The target was a polymerase nucleotidyl transferase domain-containing protein from Meiothermus.

Target sequence: MTIRERILKQLDALSPAQLAELLDDLEARTRPPLNKEAVLALREPIRALAQRYGVERLWLFGSVVRGTAQAGSDVDFLAQFARAKLEDRLDFKEGLEALLGWPVEVVEVAHLHPEVQESIWAEAVEL

Starting nanobody, numbered sequentially rather than by an antibody scheme: EVQLVESGGGVVQPGGSLRLSCVASRIIFSLYIFAWYRQTPGNQRDWLATINTGGSTFYADSVKGRFTVSRDNAKNTVYLQMNSLRPEDTALYYCRDIYFDYWGQGTLVTVSS

The two are predicted to dock like this:
Amino acid sequence: MTIRERILKQLDALSPAQLAELLDDLEARTRPPLNKEAVLALREPIRALAQRYGVERLWLFGSVVRGTAQAGSDVDFLAQFARAKLEDRLDFKEGLEALLGWPVEVVEVAHLHPEVQESIWAEAVEL
Amino acid sequence: EVQLVESGGGVVQPGGSLRLSCVASRIIFSLYIFAWYRQTPGNQRDWLATINTGGSTFYADSVKGRFTVSRDNAKNTVYLQMNSLRPEDTALYYCRDIYFDYWGQGTLVTVSS
């Protein structure tokens, strides 16, 4: 009996609640990894969010750009804000997380650590 | 491979309404983000609306308040409800799957008296 056949046979023994939990797990496992192309395909709604929260320029960087993103990786954005307001960064981050359905990190250009600037700018893709 | 098929286009008077449909095949529909675009001859495709996996919606300013994107996961279908249509809404309308970057063939909407 194949693994598939064993799984199908066991489904008959599950309650509706157990099936719902199993379906949630399966959907999470079968979701395609968020990649650079998918993020760039969403650039228009991303730019709309950026405009709403005062972001003048925006870049994508990190493991998504490098093609090394794994489950649990954040989508990393570098943002240049017109004004330094903490709530705008947090609201922008939340808006991006809602849009992408994926954890997001927003780093402000003004707060880039000198030790990582060269590597980040070398890979950064402007949105 | 993913196939997207738009339908529901047609001719409508200014101020009228249409509902477009986009049926997706060969994907687990609930896991993907979909968007609507439109295009007039000689121009780039313009983004109109996006709906994410959780059903949250995002709109271009040009259509906010007039167009509504929705999804029915049981039918593998994304909808675009278009109200208060204007002659400038005349275009070929496309749906797009964000993850695989597939586009449908388009459905034509003509708004004229």

All structures and binding outcomes here are predictions drawn from computer models, not measurements.

The first round made S30F in the binder's CDR1, and predicted affinity fell. Serine had formed a hydrogen bond with target E27, which a phenylalanine side chain cannot replace. The variant could not be placed reliably on the target, so that explanation remained tentative.

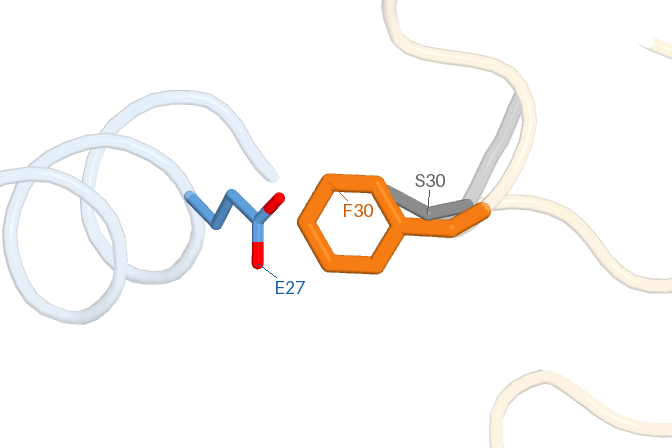
S30F, with the variant laid onto the earlier design's pose, showing the old side chain in gray, the new one in orange and target E27 in blue. Throughout, dashed lines are the polar contacts of just the one model drawn; the text counts only contacts that most of the models share.

Next, F58W in CDR2 was predicted to be helpful. Both rings rested against target A98 and L99, and the broader tryptophan may have covered this nonpolar patch more fully. Although binder R96 lost its contacts with target A41, the variant became the best design so far.

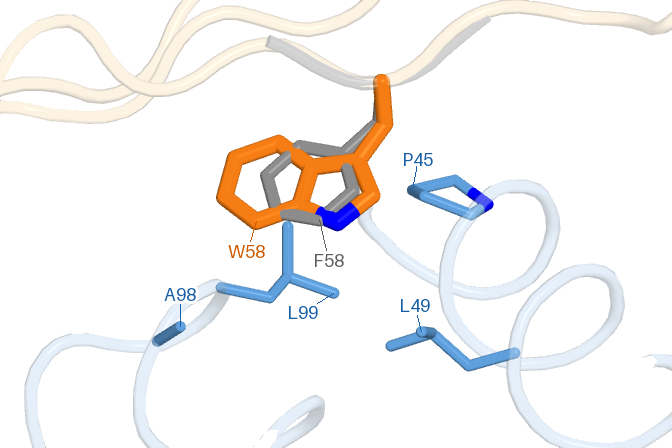
F58W beside target P45, L49, A98 and L99.

Adding L31W in CDR1 left predicted affinity about level. Tryptophan kept leucine's contacts with target E27, T30, R31 and P32, and added hydrogen bonds to the E27 backbone and, through its own backbone, to R31. Binder I28 also reached E27. The extra contacts brought no clear benefit, so leucine stayed.

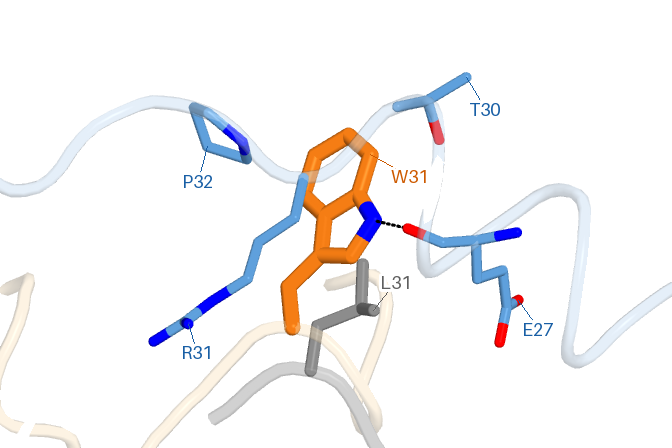
L31W beside target E27, T30, R31 and P32.

With L31I at the same position, predicted affinity fell sharply. Leucine's contacts gave way to a model with no dependable binding arrangement. Isoleucine is the same size but branches closer to the backbone, so shape may have mattered here beyond simple hydrophobicity.

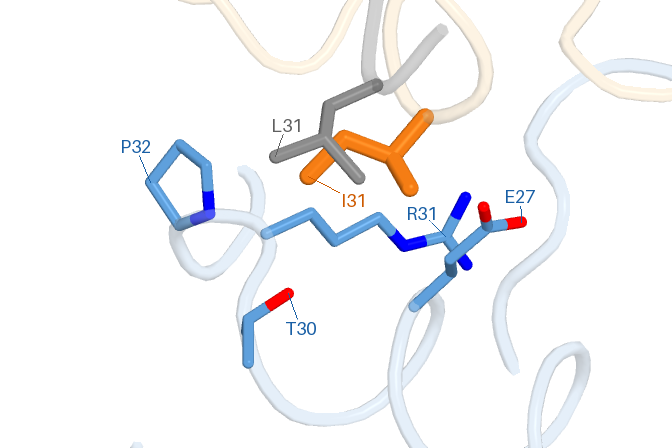
L31I near target E27, T30, R31 and P32.

The following round made Y99F in CDR3, and predicted affinity rose. Removing the hydroxyl cost a hydrogen bond to the backbone of target P32, but the ring still met P32, L34 and A38 and now touched P33. These nonpolar neighbors plausibly suited a ring without a polar tip. Elsewhere, binder R96 regained contact with target A41, while binder S30 lost its bond to target E27. The mutation was carried forward alongside F58W.

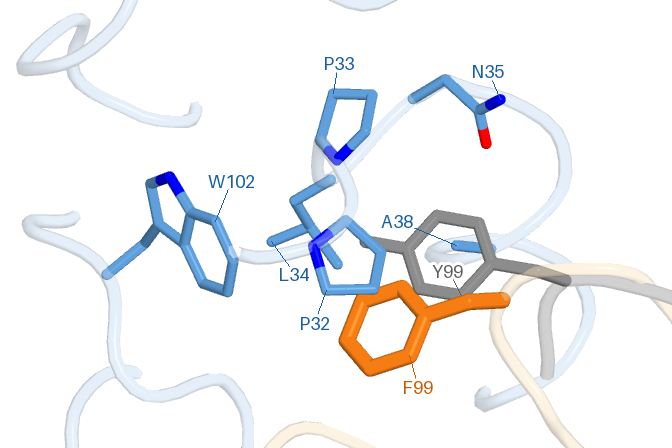
Y99F among target P32, P33, L34, N35, A38 and W102.

On this new background, L31W was predicted to be harmful. Leucine had touched only target E27 and T30 here, whereas tryptophan also reached R31 and P32 and bonded to the E27 backbone. Binder S30 and T53 gained hydrogen bonds too, but binder Y32 came away from target P32. That loss may have outweighed the gains, and the mutation was dropped.

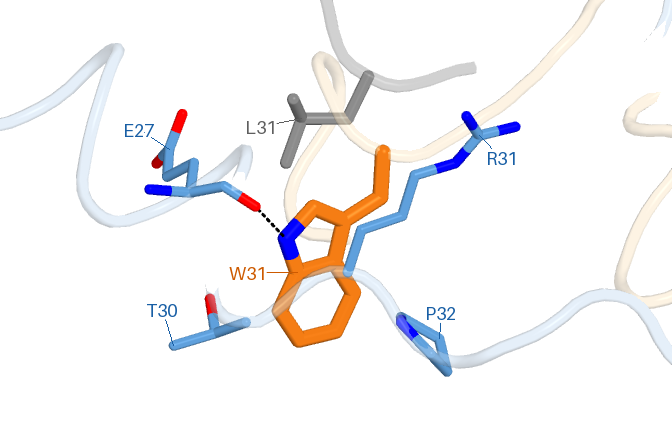
L31W with target E27, T30, R31 and P32.

One round paired I33M in CDR1 with the reversion W58F, giving what was expected to be a stronger binder. Methionine kept isoleucine's contact with target L42 and extended to L100, as a longer, flexible nonpolar chain can. The smaller ring at binder position 58 held on to target L99 but gave up P45 and A98. Binder N52 gained a hydrogen bond to the target's L99 backbone, and binder I98 lost touch with target A38. Neither mutation could be credited alone, and both joined Y99F in the best design so far.

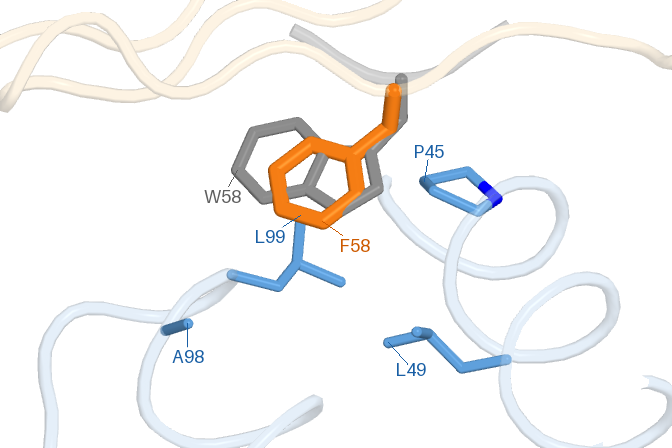
W58F beside target P45, L49, A98 and L99.

Predicted affinity fell steeply with F99R in CDR3. Phenylalanine had lain against target P32, P33, L34 and A38, a patch whose side chains offer no partner for a positive charge. That mismatch was a likely cause, though the variant's placement was too uncertain to show any new contacts.

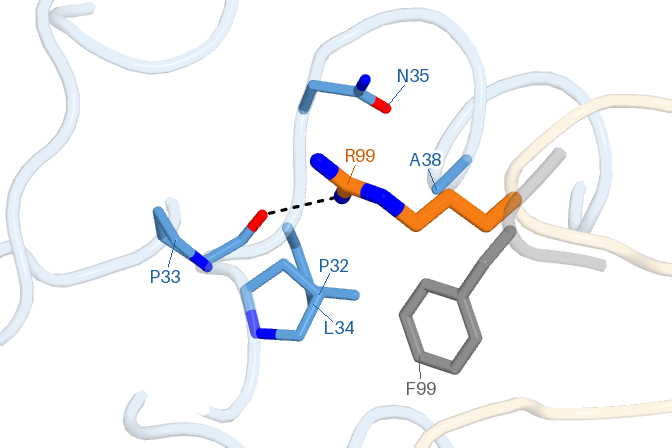
F99R near target P32, P33, L34, N35 and A38.

D101V, also in CDR3, was predicted to be very harmful. Neither aspartate nor valine touched the target consistently, yet binder N52 and R96 lost their hydrogen bonds to the backbones of target L99 and A41, and binder I98 separated from A41. The aspartate may have supported the interface indirectly by shaping its loop.

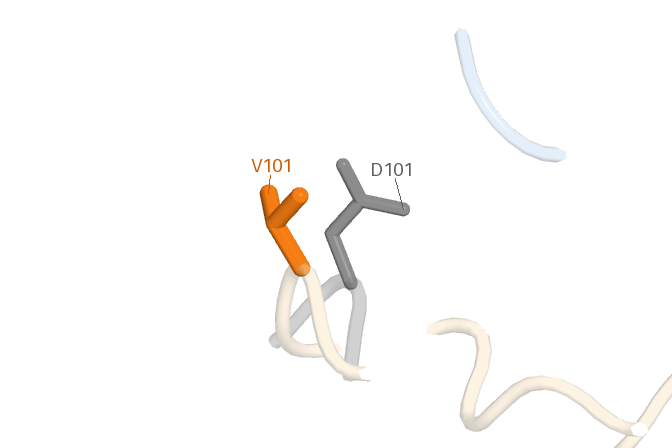
D101V, with no target residue close enough to be drawn.

Combining L31W with R96L in CDR3 gave a design expected to be a much weaker binder. Tryptophan added contact with target P32 and a bond to the E27 backbone. Leucine at binder position 96, however, kept neither arginine's packing against target A41 nor its hydrogen bond to that backbone. Among other shifts, binder Y32 left target P32 and binder Y37 lost its bond to target E44. Losing the arginine probably contributed, but it was not tested alone.

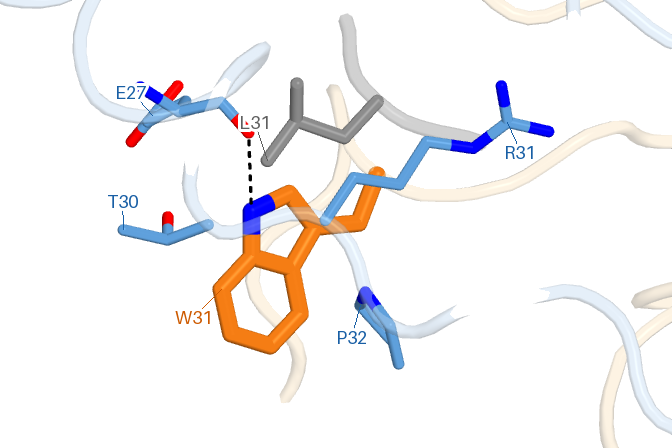
L31W shown against target E27, T30, R31 and P32.

F99L brought a large fall in predicted affinity. Of the ring's four target partners, leucine retained only P32, and binder I28, L31 and Y32 each lost a contact as well. Nonpolar character alone seemed insufficient, perhaps because spanning this patch took a broad, flat ring.

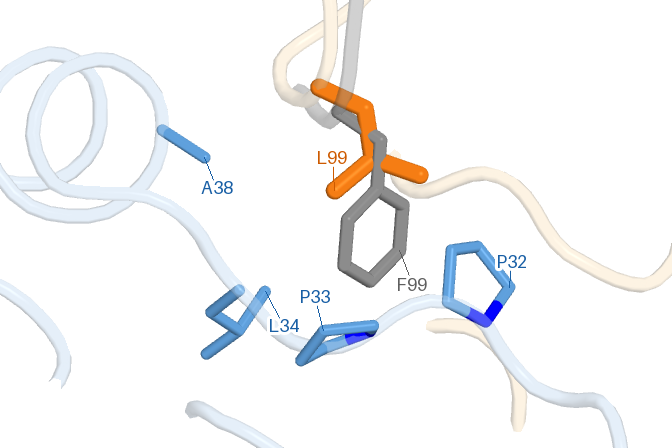
F99L beside target P32, P33, L34 and A38.

At the neighboring CDR3 position, F100V was predicted to be strongly harmful. The phenylalanine had leaned on target P32, a favorable kind of pairing between an aromatic ring and proline. Valine may have been too short to substitute, although the model gave no trustworthy pose in which to check.

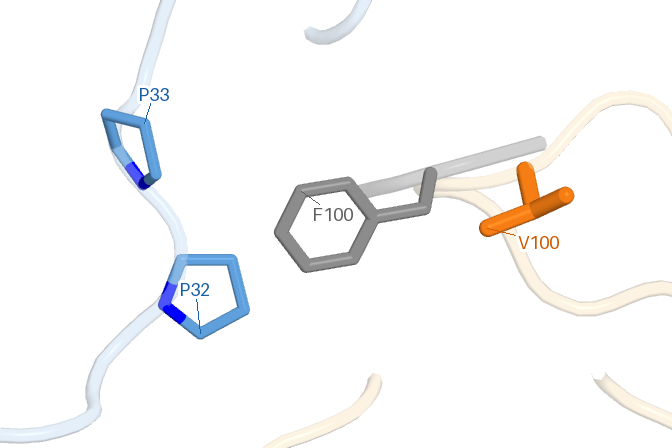
F100V near target P32 and P33.

When L31W and D101V were made together, predicted affinity fell. Tryptophan again reached target P32 and bonded to the E27 backbone, while valine made no lasting contact. Binder I28, S30 and T53 picked up contacts, but the losses included binder Y32's hold on target P32 and binder R96's bond to target A41. The fall was milder than with D101V alone, suggesting partial compensation by tryptophan, but neither mutation was kept.

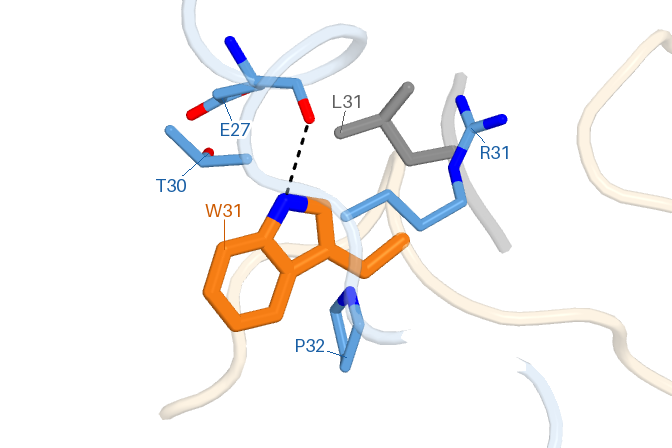
L31W alongside target E27, T30, R31 and P32.

The Y32V variant, altered in CDR1, was expected to be a far weaker binder. Tyrosine had sat against target P32, whereas valine found no stable partner. Binder L31 also lost target R31, and binder F99 lost target P33, so the tyrosine may have helped to seat nearby side chains.

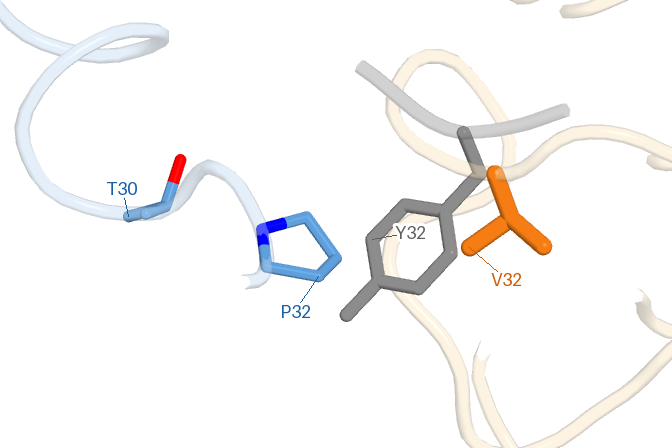
Y32V beside target T30 and P32.

Shortening a CDR3 side chain with I98V made predicted affinity fall substantially. Valine still touched target A41 and L42, as isoleucine had, but binder F99 slipped away from target P33 and L34. A single carbon may therefore have mattered for positioning the adjacent ring.

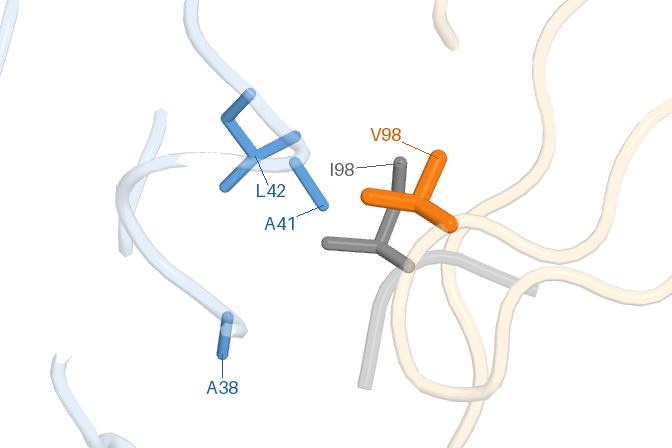
I98V beside target A38, A41 and L42.

In CDR2, F58V was predicted to be harmful. Valine touched target P45 instead of L99, and binder T50 also met P45. These contacts apparently did not make up for an aromatic ring large enough to reach target L99.

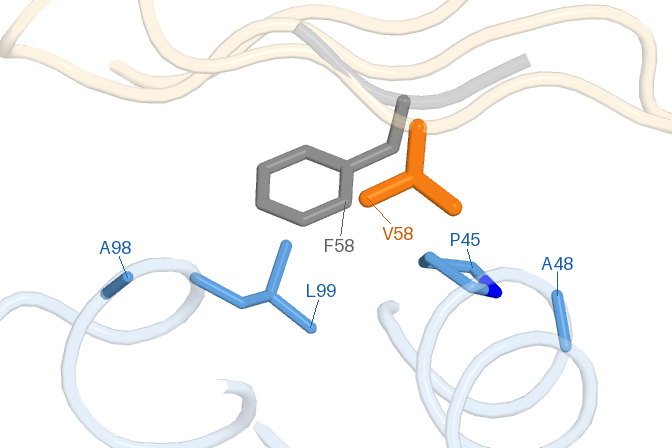
F58V among target P45, A48, A98 and L99.

With Y32S in CDR1, predicted affinity fell a long way. Serine did not maintain the contact with target P32. Binder F58 gained target A98, but binder I28 lost target T30 and binder Y37 detached from target E44. Since small polar and small nonpolar replacements fared alike, the missing ring was the likely common cause.

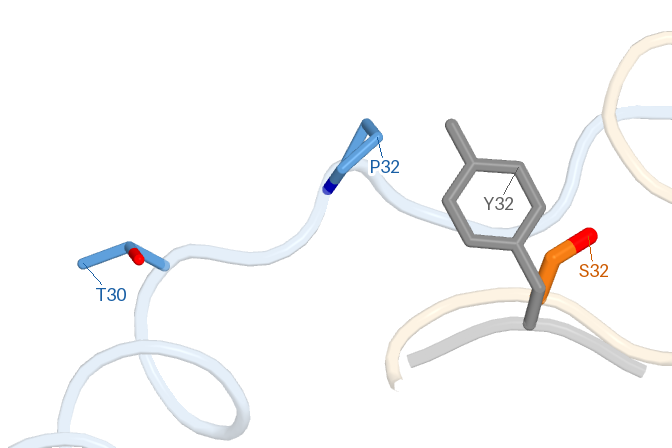
Y32S beside target T30 and P32.

L31G in CDR1 yielded a design expected to be a much weaker binder. Leucine had covered target E27, T30 and R31, while glycine only grazed R31. Binder I28 and F99 each lost a contact, although binder I98 gained one. Removing the side chain probably cost packing and may also have loosened the loop.

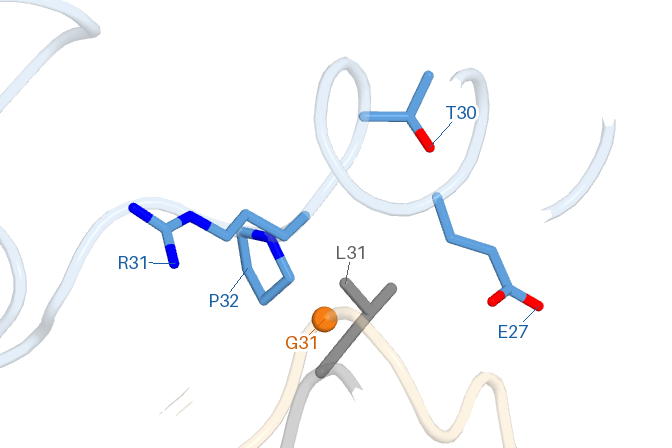
L31G near target E27, T30, R31 and P32.

The best design overall came from the round that paired I33M with W58F. With position 58 back to phenylalanine, it differed from the start only by I33M and Y99F. Its predicted affinity was far higher than the starting nanobody's, and its interface was modeled with confidence.

Final sequence: EVQLVESGGGVVQPGGSLRLSCVASRIIFSLYMFAWYRQTPGNQRDWLATINTGGSTFYADSVKGRFTVSRDNAKNTVYLQMNSLRPEDTALYYCRDIFFDYWGQGTLVTVSS

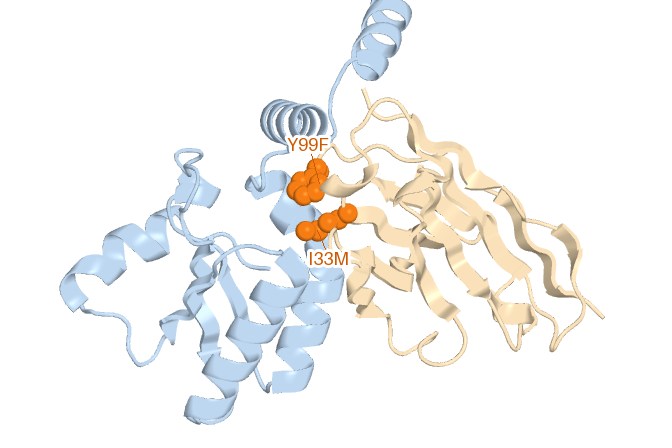
The whole final complex, with the target in pale blue, the binder in pale orange and the side chains that differ from the start as orange spheres.

For this target, the predictions favored aromatic rings gathered around the loop at target P32, supplied by binder Y32, F99 and F100. Phenylalanine did best of the residues tried at binder position 99. Along the target's helices, they favored well-fitted nonpolar side chains: binder I98 against target A41 and L42, binder M33 against target L42 and L100, and an aromatic at binder position 58 against target L99. Methionine was tested only as part of a pair, and tryptophan beat phenylalanine at 58 in their only isolated comparison.

Around this core, the favored design kept leucine at binder position 31, framework Y37 and W47 against target E44, and hydrogen bonds from binder N52 and R96 to the target's backbone. The predictions argued against shrinking binder positions 31, 32, 58, 98 or 100, and against phenylalanine at 30, isoleucine at 31, leucine or arginine at 99, and valine in place of the noncontacting D101. They also gave no reason to add bulk at binder position 31, where tryptophan made more contacts but never improved on the best design so far.